Nanobody substitutions against an ABM domain protein

The target is an ABM domain-containing protein from unclassified Acidobacteriota.

Target sequence: MIVVMNRITVTEGREQEFEETFKNRDRAVDEAPGFIEMKVLRPLEGRTYVVMTRWQTRAAFQEWTESQAFISAHRKQPQGLAEMRPTLEIYEVFTQ

Starting nanobody, numbered sequentially: QVQLVETGGGLVQPGGSLRLSCTASGFIDDNTFLTWYRQAPGKQRELVAVILGDGSSTNYTDSVRGRFTISRDNTKNMVYLQMNSLKPEDTAVYYCNVLFLDSWGQGTQVTVSS

Predicted starting complex, target first:
């Protein structure tokens, strides 16, 4: 079981626009084989959000990134959402 | 801050090939999604290809699948787009970027015309 965290520092003043993007997401990832859950975390301080997804296997995540559904979900890049390079972290869940 | 510079565009006949290059200033790690977008005249910018920074995952929009190949040279902080079997519909300004990043280069013009 793996957790993928994408850390996105949102441009000042664009936080509400960023949040609306995920409230209105097309939910294509919800249908991906091996997908377990997605949580989007609002920071209590600063402007760095975390988009967390949980997957049965690393292969399931990779298959999602290689799918047409992934391309469709990212077809139009939203303007001005991230002010610096987002970082992606991948963890194995080692506890129950 | 990351700055991205695109090169390698040009005029080519239908069926021809071009290789676009993207030089990144600043650090790009193995877990960054690197992208190529394009913008045709009068159209919105659209995603063409994406690569995870360690090279383990690639993806393409349907209109270029099988003809274009995205790749990365981590030793030179470079991203490439190999474009084969070019069609007039591929005419656009091509941009490289990091997924979600709000910083765009000038792009490189690709023109496919007889």
């Amino acid at each position: 079981m793996i957790v993928v965290m994408n850390r996105i520092t949102v441009t000042e003043g664009r936080e509400q626009e960023f949040e609306e993007t995920f409230k209105n997401r097309d939910r294509a990832v919800d249908e991906a084989p091996g997908f377990i859950e997605m949580k989007v975390l609002r920071p209590l301080e600063g402007r760095t959000y975390v988009v967390m997804t949980r997957w049965q296997t690393r292969a399931a995540f990779q298959e999602w990134t290689e799918s047409q559904a992934f391309i469709s979900a990212h077809r139009k890049q939203p303007q001005g959402l991230a002010e610096m390079r987002p970082t992606l972290e991948i963890y194995e869940v080692f506890t129950q | 801050q990351v700055q991205l510079v695109e090169t390698g565009g040009g005029l080519v006949q239908p069926g021809g090939s071009l290789r676009l290059s993207c030089t990144a200033s600043g650090f790009i790690d193995d877990n960054t999604f690197l992208t190529w977008y394009r913008q045709a005249p009068g159209k919105q910018r659209e995603l063409v290809a994406v690569i995870l920074g360690d090279g383990s995952s690639t993806n393409y929009t349907d209109s270029v699948r099988g003809r274009f190949t995205i790749s990365r040279d981590n030793t030179k902080n470079m991203v490439y787009l190999q474009m084969n079997s070019l069609k007039p519909e591929d005419t656009a300004v091509y941009y490289c970027n990091v997924l979600f990043l709000d910083s765009w280069g000038q792009g490189t013009q690709v023109t496919v015309s007889s």

Every structure and binding outcome here is a prediction from a modeled interface, not a measurement.

1. Leu101, in the binder's CDR3, rests against target Met84. Is p.Leu101Phe likely to reinforce the interaction? No, it likely leaves it as is, and the starting design stays. Phe101 spreads over target Met84, Arg85 and Pro86, and its backbone hydrogen-bonds to target Gln77. However, binder Asp29 loses its salt bridge to Arg85 and binder Phe100 its backbone bond to target Ala82, so gains and losses may cancel.

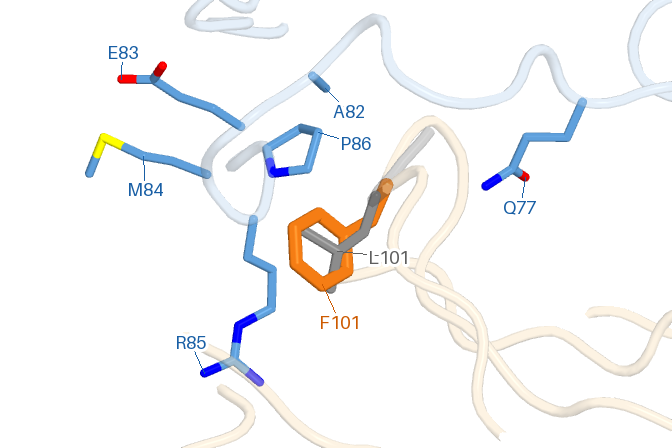
p.Leu101Phe beside target Met84, Arg85 and Pro86, with the old side chain gray, the new one orange and target residues blue. Only one of the repeated predictions is pictured each time, with dashes for its possible hydrogen bonds; the text follows the consensus of the predictions, so the two can differ.

2. CDR3 Val98 only grazes target Arg85 and Pro86. Would p.Val98Thr be predicted to bind less well than the best design so far? No, about as well, and it is not kept. Threonine, similar to valine in size, settles against Arg85, apparently too small a change to matter.

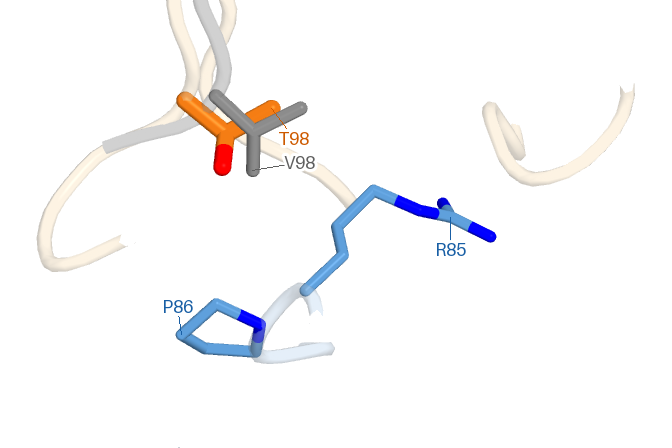
p.Val98Thr with target Arg85 and Pro86.

3. CDR1 Asn31 lies against target Leu88 and hydrogen-bonds to its backbone. CDR3 Phe100 touches target Ile8 and His74 and pairs backbones with Ala82. If only predicted gains count, does p.Asn31Leu + p.Phe100Trp qualify? It does: predicted binding goes up, and both substitutions are carried forward. Leu31 trades the hydrogen bonds for contact with target Leu88 and Ile90. Trp100 keeps the Ala82 bond and reaches target Ile8, Phe18 and Phe22. Both plausibly bury more nonpolar surface, though their shares cannot be separated here.

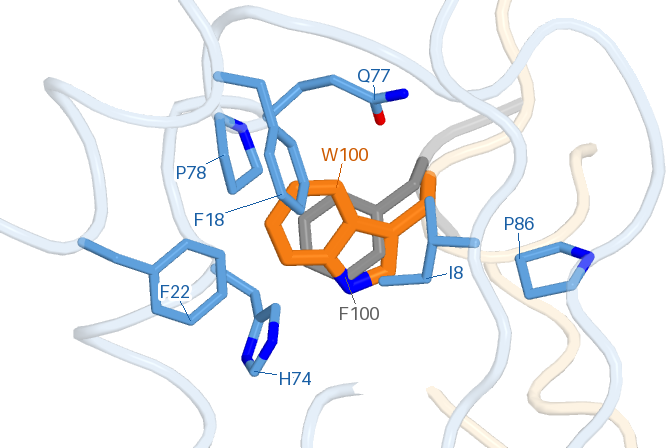
p.Phe100Trp with target residues including Ile8, Phe18, Phe22 and His74.

4. Binder Leu31 and Trp100 hold those nonpolar contacts. In CDR2, Asp54 has no lasting target contact and Thr58 just brushes target Glu66. Is p.Leu31Asn + p.Asp54Lys + p.Thr58Arg + p.Trp100Phe a predicted improvement or regression over the best design so far? A regression, so it is dropped. Asn31 lets go of target Ile90, and Phe100 of target Phe18 and Phe22, while Lys54 and Arg58 on the binder find no firm partner. The lost nonpolar contact is the likeliest cause.

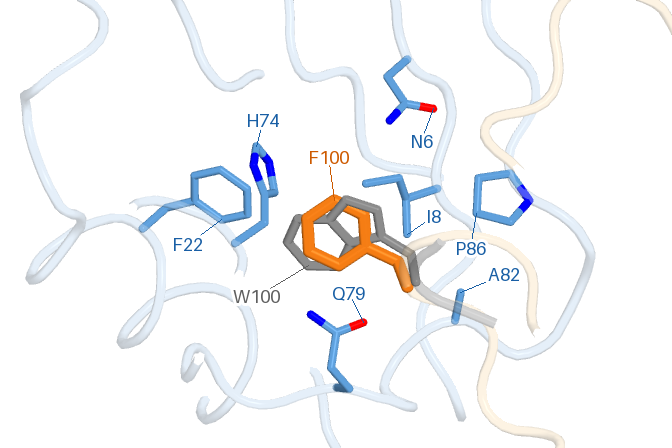
p.Trp100Phe with target residues including Ile8, Phe22, His74 and Ala82.

5. CDR1 Phe33 sits against target Thr65, Phe70 and Leu88. Is p.Phe33Asn likely to strengthen the interaction? No, it likely undermines it severely, and it is discarded. The model finds no reliable placement for the binder. Since this substitution stands alone, the ring looks like an anchor on a largely hydrophobic patch that a small polar amide cannot cover.

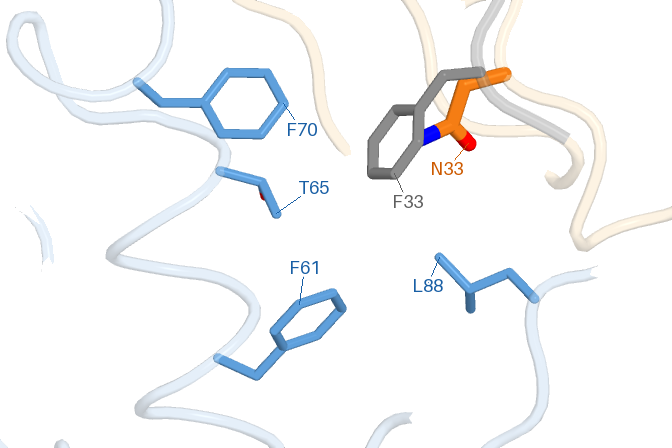
p.Phe33Asn, overlaid on the earlier design's pose, with target Phe61, Thr65, Phe70 and Leu88.

6. CDR2 Ser57 hydrogen-bonds to target Thr65. Would p.Ser57Thr be expected to bind less well than the best design so far? No, about equally, and serine stays. Thr57 gives up the bond but leans on target Thr65 and Glu66, and binder Trp100 picks up target Leu81. The exchange seems to be an even one.

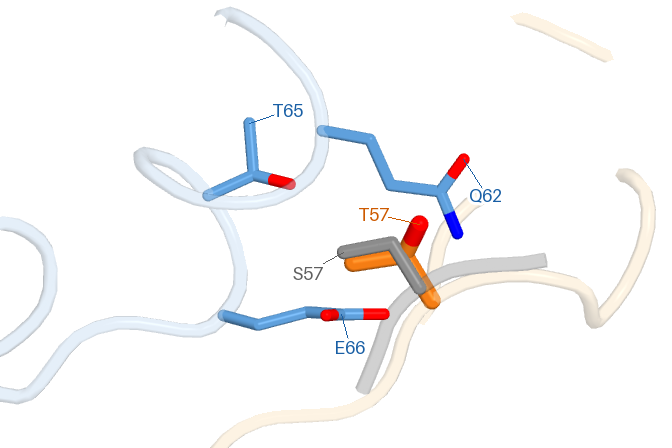
p.Ser57Thr with target Gln62, Thr65 and Glu66.

7. CDR1 Thr32 touches and hydrogen-bonds to target Arg85. Binder Leu31 and Trp100 cover their nonpolar patches, and Asp54 is unengaged. Does p.Leu31Asn + p.Thr32Val + p.Asp54Gly + p.Trp100Phe qualify as a predicted gain? It does not: predicted binding goes down, and the variant is set aside. Val32 still touches Arg85 but lacks the hydroxyl for the bond, and Gly54 contacts nothing steadily. Target Ile90, Phe18 and Phe22 are again released, losses that new contacts from binder Leu52 to target Phe61 and Leu88 apparently cannot offset.

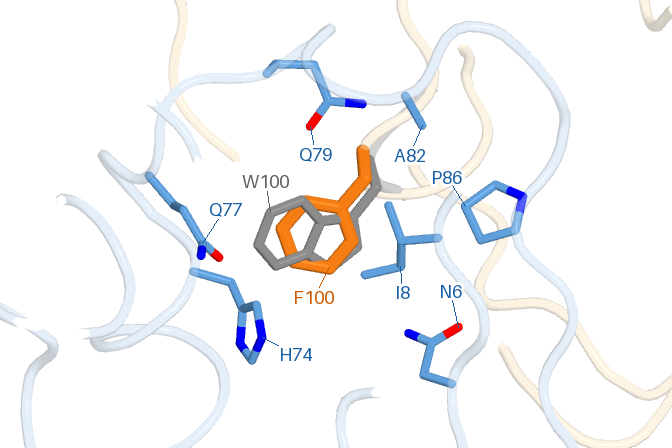
p.Trp100Phe with target residues including Ile8, His74, Gln77 and Ala82.

8. Binder Trp100 reaches target Ile8, Phe18 and Phe22 and bonds to Ala82, while Leu101 covers target Met84. Does p.Trp100Phe + p.Leu101Gly improve or worsen predicted binding? It worsens it, and neither substitution is kept. Phe100 shifts to target Asn6, His74 and Pro86 without the Ala82 bond, and Gly101 leaves Met84. Binder Asp29 and Thr32 also lose target Arg85. A smaller ring beside a flexible glycine may seat CDR3 less securely.

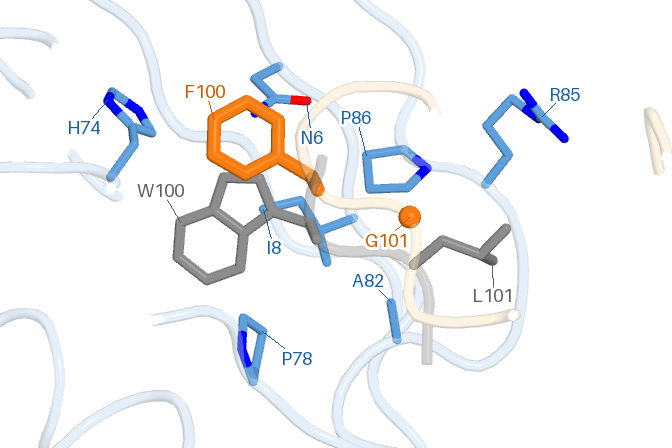
p.Trp100Phe + p.Leu101Gly with target residues including Asn6, His74, Arg85 and Pro86.

9. Binder Leu31 touches target Leu88 and Ile90, Asp54 is free, and Trp100 and Leu101 hold the same CDR3 contacts. Is p.Leu31Asn + p.Asp54Gly + p.Trp100Phe + p.Leu101Gly likely to reinforce the interaction? No, it likely weakens it, so the best design so far stands. Asn31 keeps only Ile90, Phe100 moves to target His74 and Pro86, and Gly101 merely skims target Pro78. Binder Asp29 and Thr32 again release target Arg85. The resemblance to round 8 suggests the same CDR3 problem.

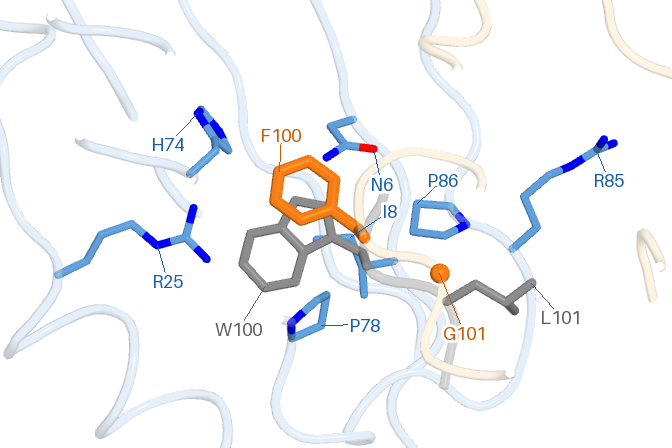
p.Trp100Phe + p.Leu101Gly with target residues including His74, Pro78, Arg85 and Pro86.

10. In CDR2, Val50 touches target Phe70. Its neighbor Asn59 hydrogen-bonds to the target backbone at Thr65, Glu66 and Ser67 and lies against Glu66 and Ile71. Would p.Val50Ile + p.Asn59Arg be predicted to bind less well than the best design so far? Yes, far less well, and it is dropped. No trustworthy complex emerges. A long arginine probably cannot reproduce the compact amide's bonds, although crowding by Ile50 could also contribute.

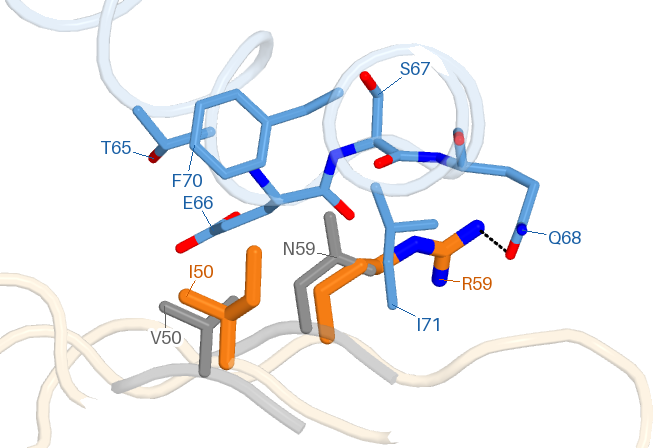
p.Val50Ile + p.Asn59Arg with target residues including Thr65, Glu66, Ser67, Phe70 and Ile71.

11. CDR1 Phe27 rests on target Arg85 and bonds to it through the backbone. Binder Leu31 covers target Leu88 and Ile90, Asn59 grips the target backbone, and Leu101 touches target Met84. With a predicted gain as the bar, does p.Phe27Ala + p.Leu31Gln + p.Asn59Asp + p.Leu101Glu qualify? No, predicted binding falls steeply, and nothing is kept. The binder's position becomes uncertain. Aspartate lacks asparagine's side-chain hydrogen-bond donor and would bring negative charge near target Glu66, but the other substitutions all remove nonpolar surface, so no single one can be blamed.

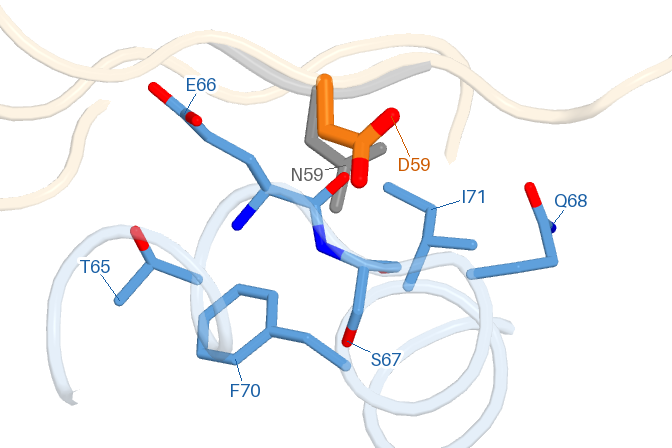
p.Asn59Asp, overlaid on the earlier design's pose, with target residues including Thr65, Glu66 and Ser67.

12. Binder Phe33 and Asn59 hold the target surface around Thr65 and Phe70, and Thr58 brushes target Glu66. CDR3 Asp102 forms a salt bridge with target Arg14, touches Leu81 and pairs backbones with Ala82. Is p.Phe33Leu + p.Thr58Lys + p.Asn59Ser + p.Asp102Met a predicted improvement or regression? A large regression, and it is discarded. With no dependable model of the complex, new contacts cannot be read. Shrinking both Phe33 and Asn59 is a plausible cause, given rounds 5, 10 and 11.

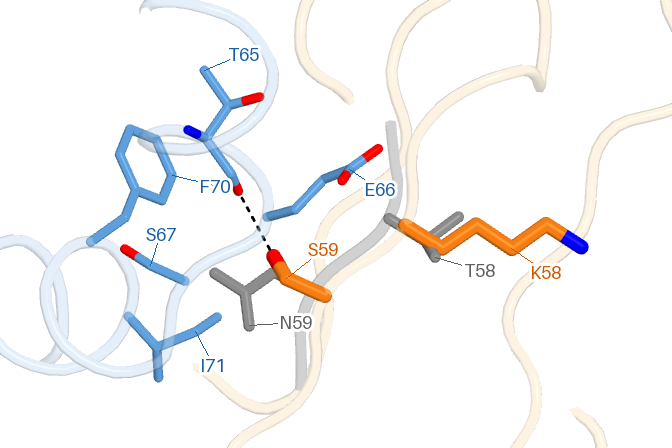
p.Thr58Lys + p.Asn59Ser with target Thr65, Glu66, Ser67, Phe70 and Ile71.

13. Binder Leu31 spans target Leu88 and Ile90, and Leu101 meets target Met84. Is p.Leu31Asn + p.Leu101Phe likely to tighten the interaction? No, it likely loosens it, and the pair is not kept. Phe101 covers target Met84, Arg85 and Pro86, but Asn31 loses Ile90, and the salt bridges from binder Asp29 and Asp102 disappear. Because p.Leu101Phe was neutral in round 1, suspicion falls on losing Leu31, even with Trp100 present.

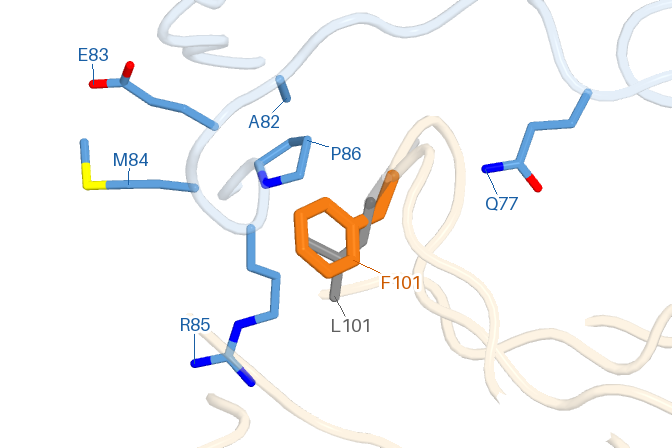
p.Leu101Phe with target residues including Met84, Arg85 and Pro86.

14. Binder Leu31 lies on target Leu88 and Ile90, and Trp100 on target Ile8, Phe18 and Phe22. Would p.Leu31Glu + p.Trp100Tyr be expected to bind less well than the best design so far? Yes, less well, so it is set aside. Glu31 keeps only Leu88. Tyr100 touches target Asn6, Ile8, His74 and Pro86 and hydrogen-bonds to His74, but loses both phenylalanines and the backbone bond to target Ala82. Binder Phe33 also slips off target Phe70. More polar side chains seem a poor match for these patches.

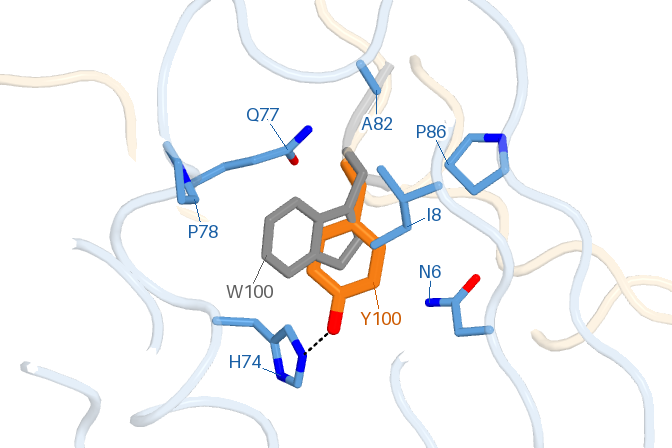
p.Trp100Tyr with target residues including Asn6, Ile8, His74 and Pro86.

15. Binder Thr58 makes only glancing contact with target Glu66. Does p.Thr58Gly qualify as a predicted gain? It does: predicted binding rises, and Gly58 is carried forward. Glycine itself has no steady target contact, but binder Val50 and Thr61 now reach target Ile71, and the Ser57 backbone bonds to Glu66. The extra backbone freedom may let these neighbors settle closer.

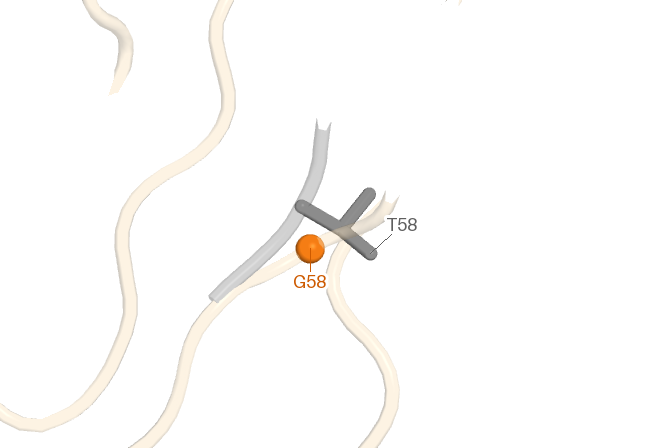
p.Thr58Gly, with no target residue near enough to be drawn.

16. Binder Asp29 forms a salt bridge with target Arg85, Val98 grazes target Arg85 and Pro86, and Leu101 touches target Met84. Binder Asp102 bridges to target Arg14, touches Gly80 and pairs backbones with Ala82. Is p.Asp29Ser + p.Val98Thr + p.Leu101Phe + p.Asp102Arg a predicted improvement or regression? An improvement, and all four are kept. Both salt bridges go, and Ser29 only skims target Thr87. Thr98 hydrogen-bonds to Arg85, Phe101 covers target Glu83, Met84 and Arg85, and Arg102 lies along target Thr11, Gly80 and Glu83 while keeping the Ala82 bond. Binder Gln1 and Val2 form bonds to Arg85 as Phe27 and Thr32 lose theirs. Thr98 and Phe101 were each neutral in the starting design, so the gain may depend on the combination or on the substitutions at 29 and 102.

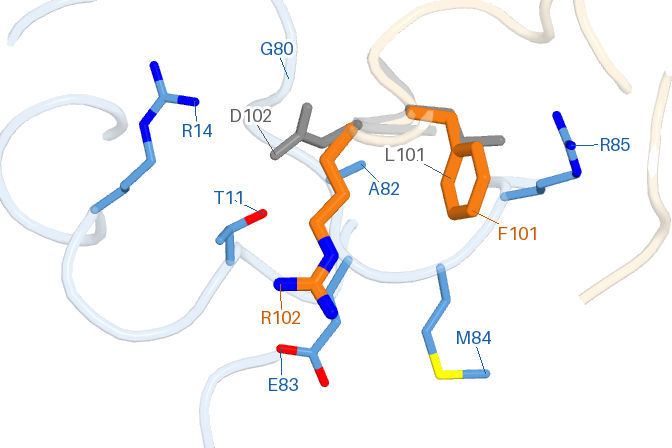
p.Leu101Phe + p.Asp102Arg with target residues including Thr11, Arg14, Gly80, Glu83, Met84 and Arg85.

The best design overall carries p.Asp29Ser + p.Asn31Leu + p.Thr58Gly + p.Val98Thr + p.Phe100Trp + p.Leu101Phe + p.Asp102Arg. It has a confidently modeled interface and is predicted to bind far better than the starting nanobody.

Final sequence: QVQLVETGGGLVQPGGSLRLSCTASGFISDLTFLTWYRQAPGKQRELVAVILGDGSSGNYTDSVRGRFTISRDNTKNMVYLQMNSLKPEDTAVYYCNTLWFRSWGQGTQVTVSS

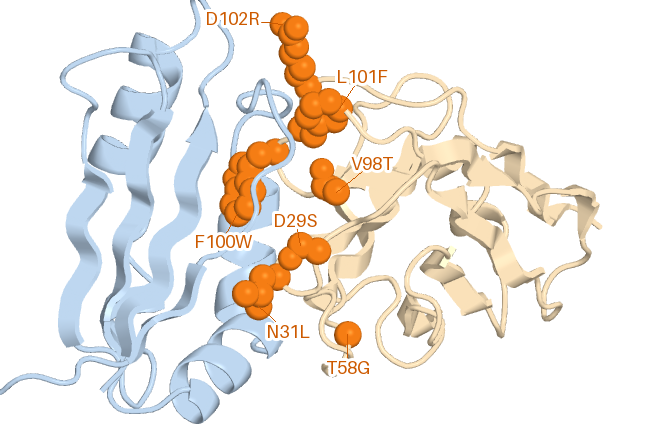
The final complex, with the target pale blue, the binder pale orange and side chains that differ from the start as orange spheres.

Against this target, the predictions favor nonpolar side chains at several binder positions: Phe33 on target Thr65, Phe70 and Leu88, Leu31 on target Leu88 and Ile90, and leucine or phenylalanine at 101 over target Met84. They favor tryptophan at 100, although its exact seat is uncertain, since the final model puts it against target Asn6, His74 and Pro86 instead of Phe18 and Phe22.

They also favor hydrogen bonds to the target's backbone, from binder Asn59 around target Thr65 to Ser67 and from the CDR3 backbone at target Ala82, along with glycine at binder position 58. Target Arg85 stays engaged, but the salt bridges from binder Asp29 and Asp102 appear dispensable. The changes to avoid are a small polar residue at 33, polar residues at 31, smaller rings at 100, glycine at 101 and replacement of Asn59, though only the first was tested alone against the best design so far.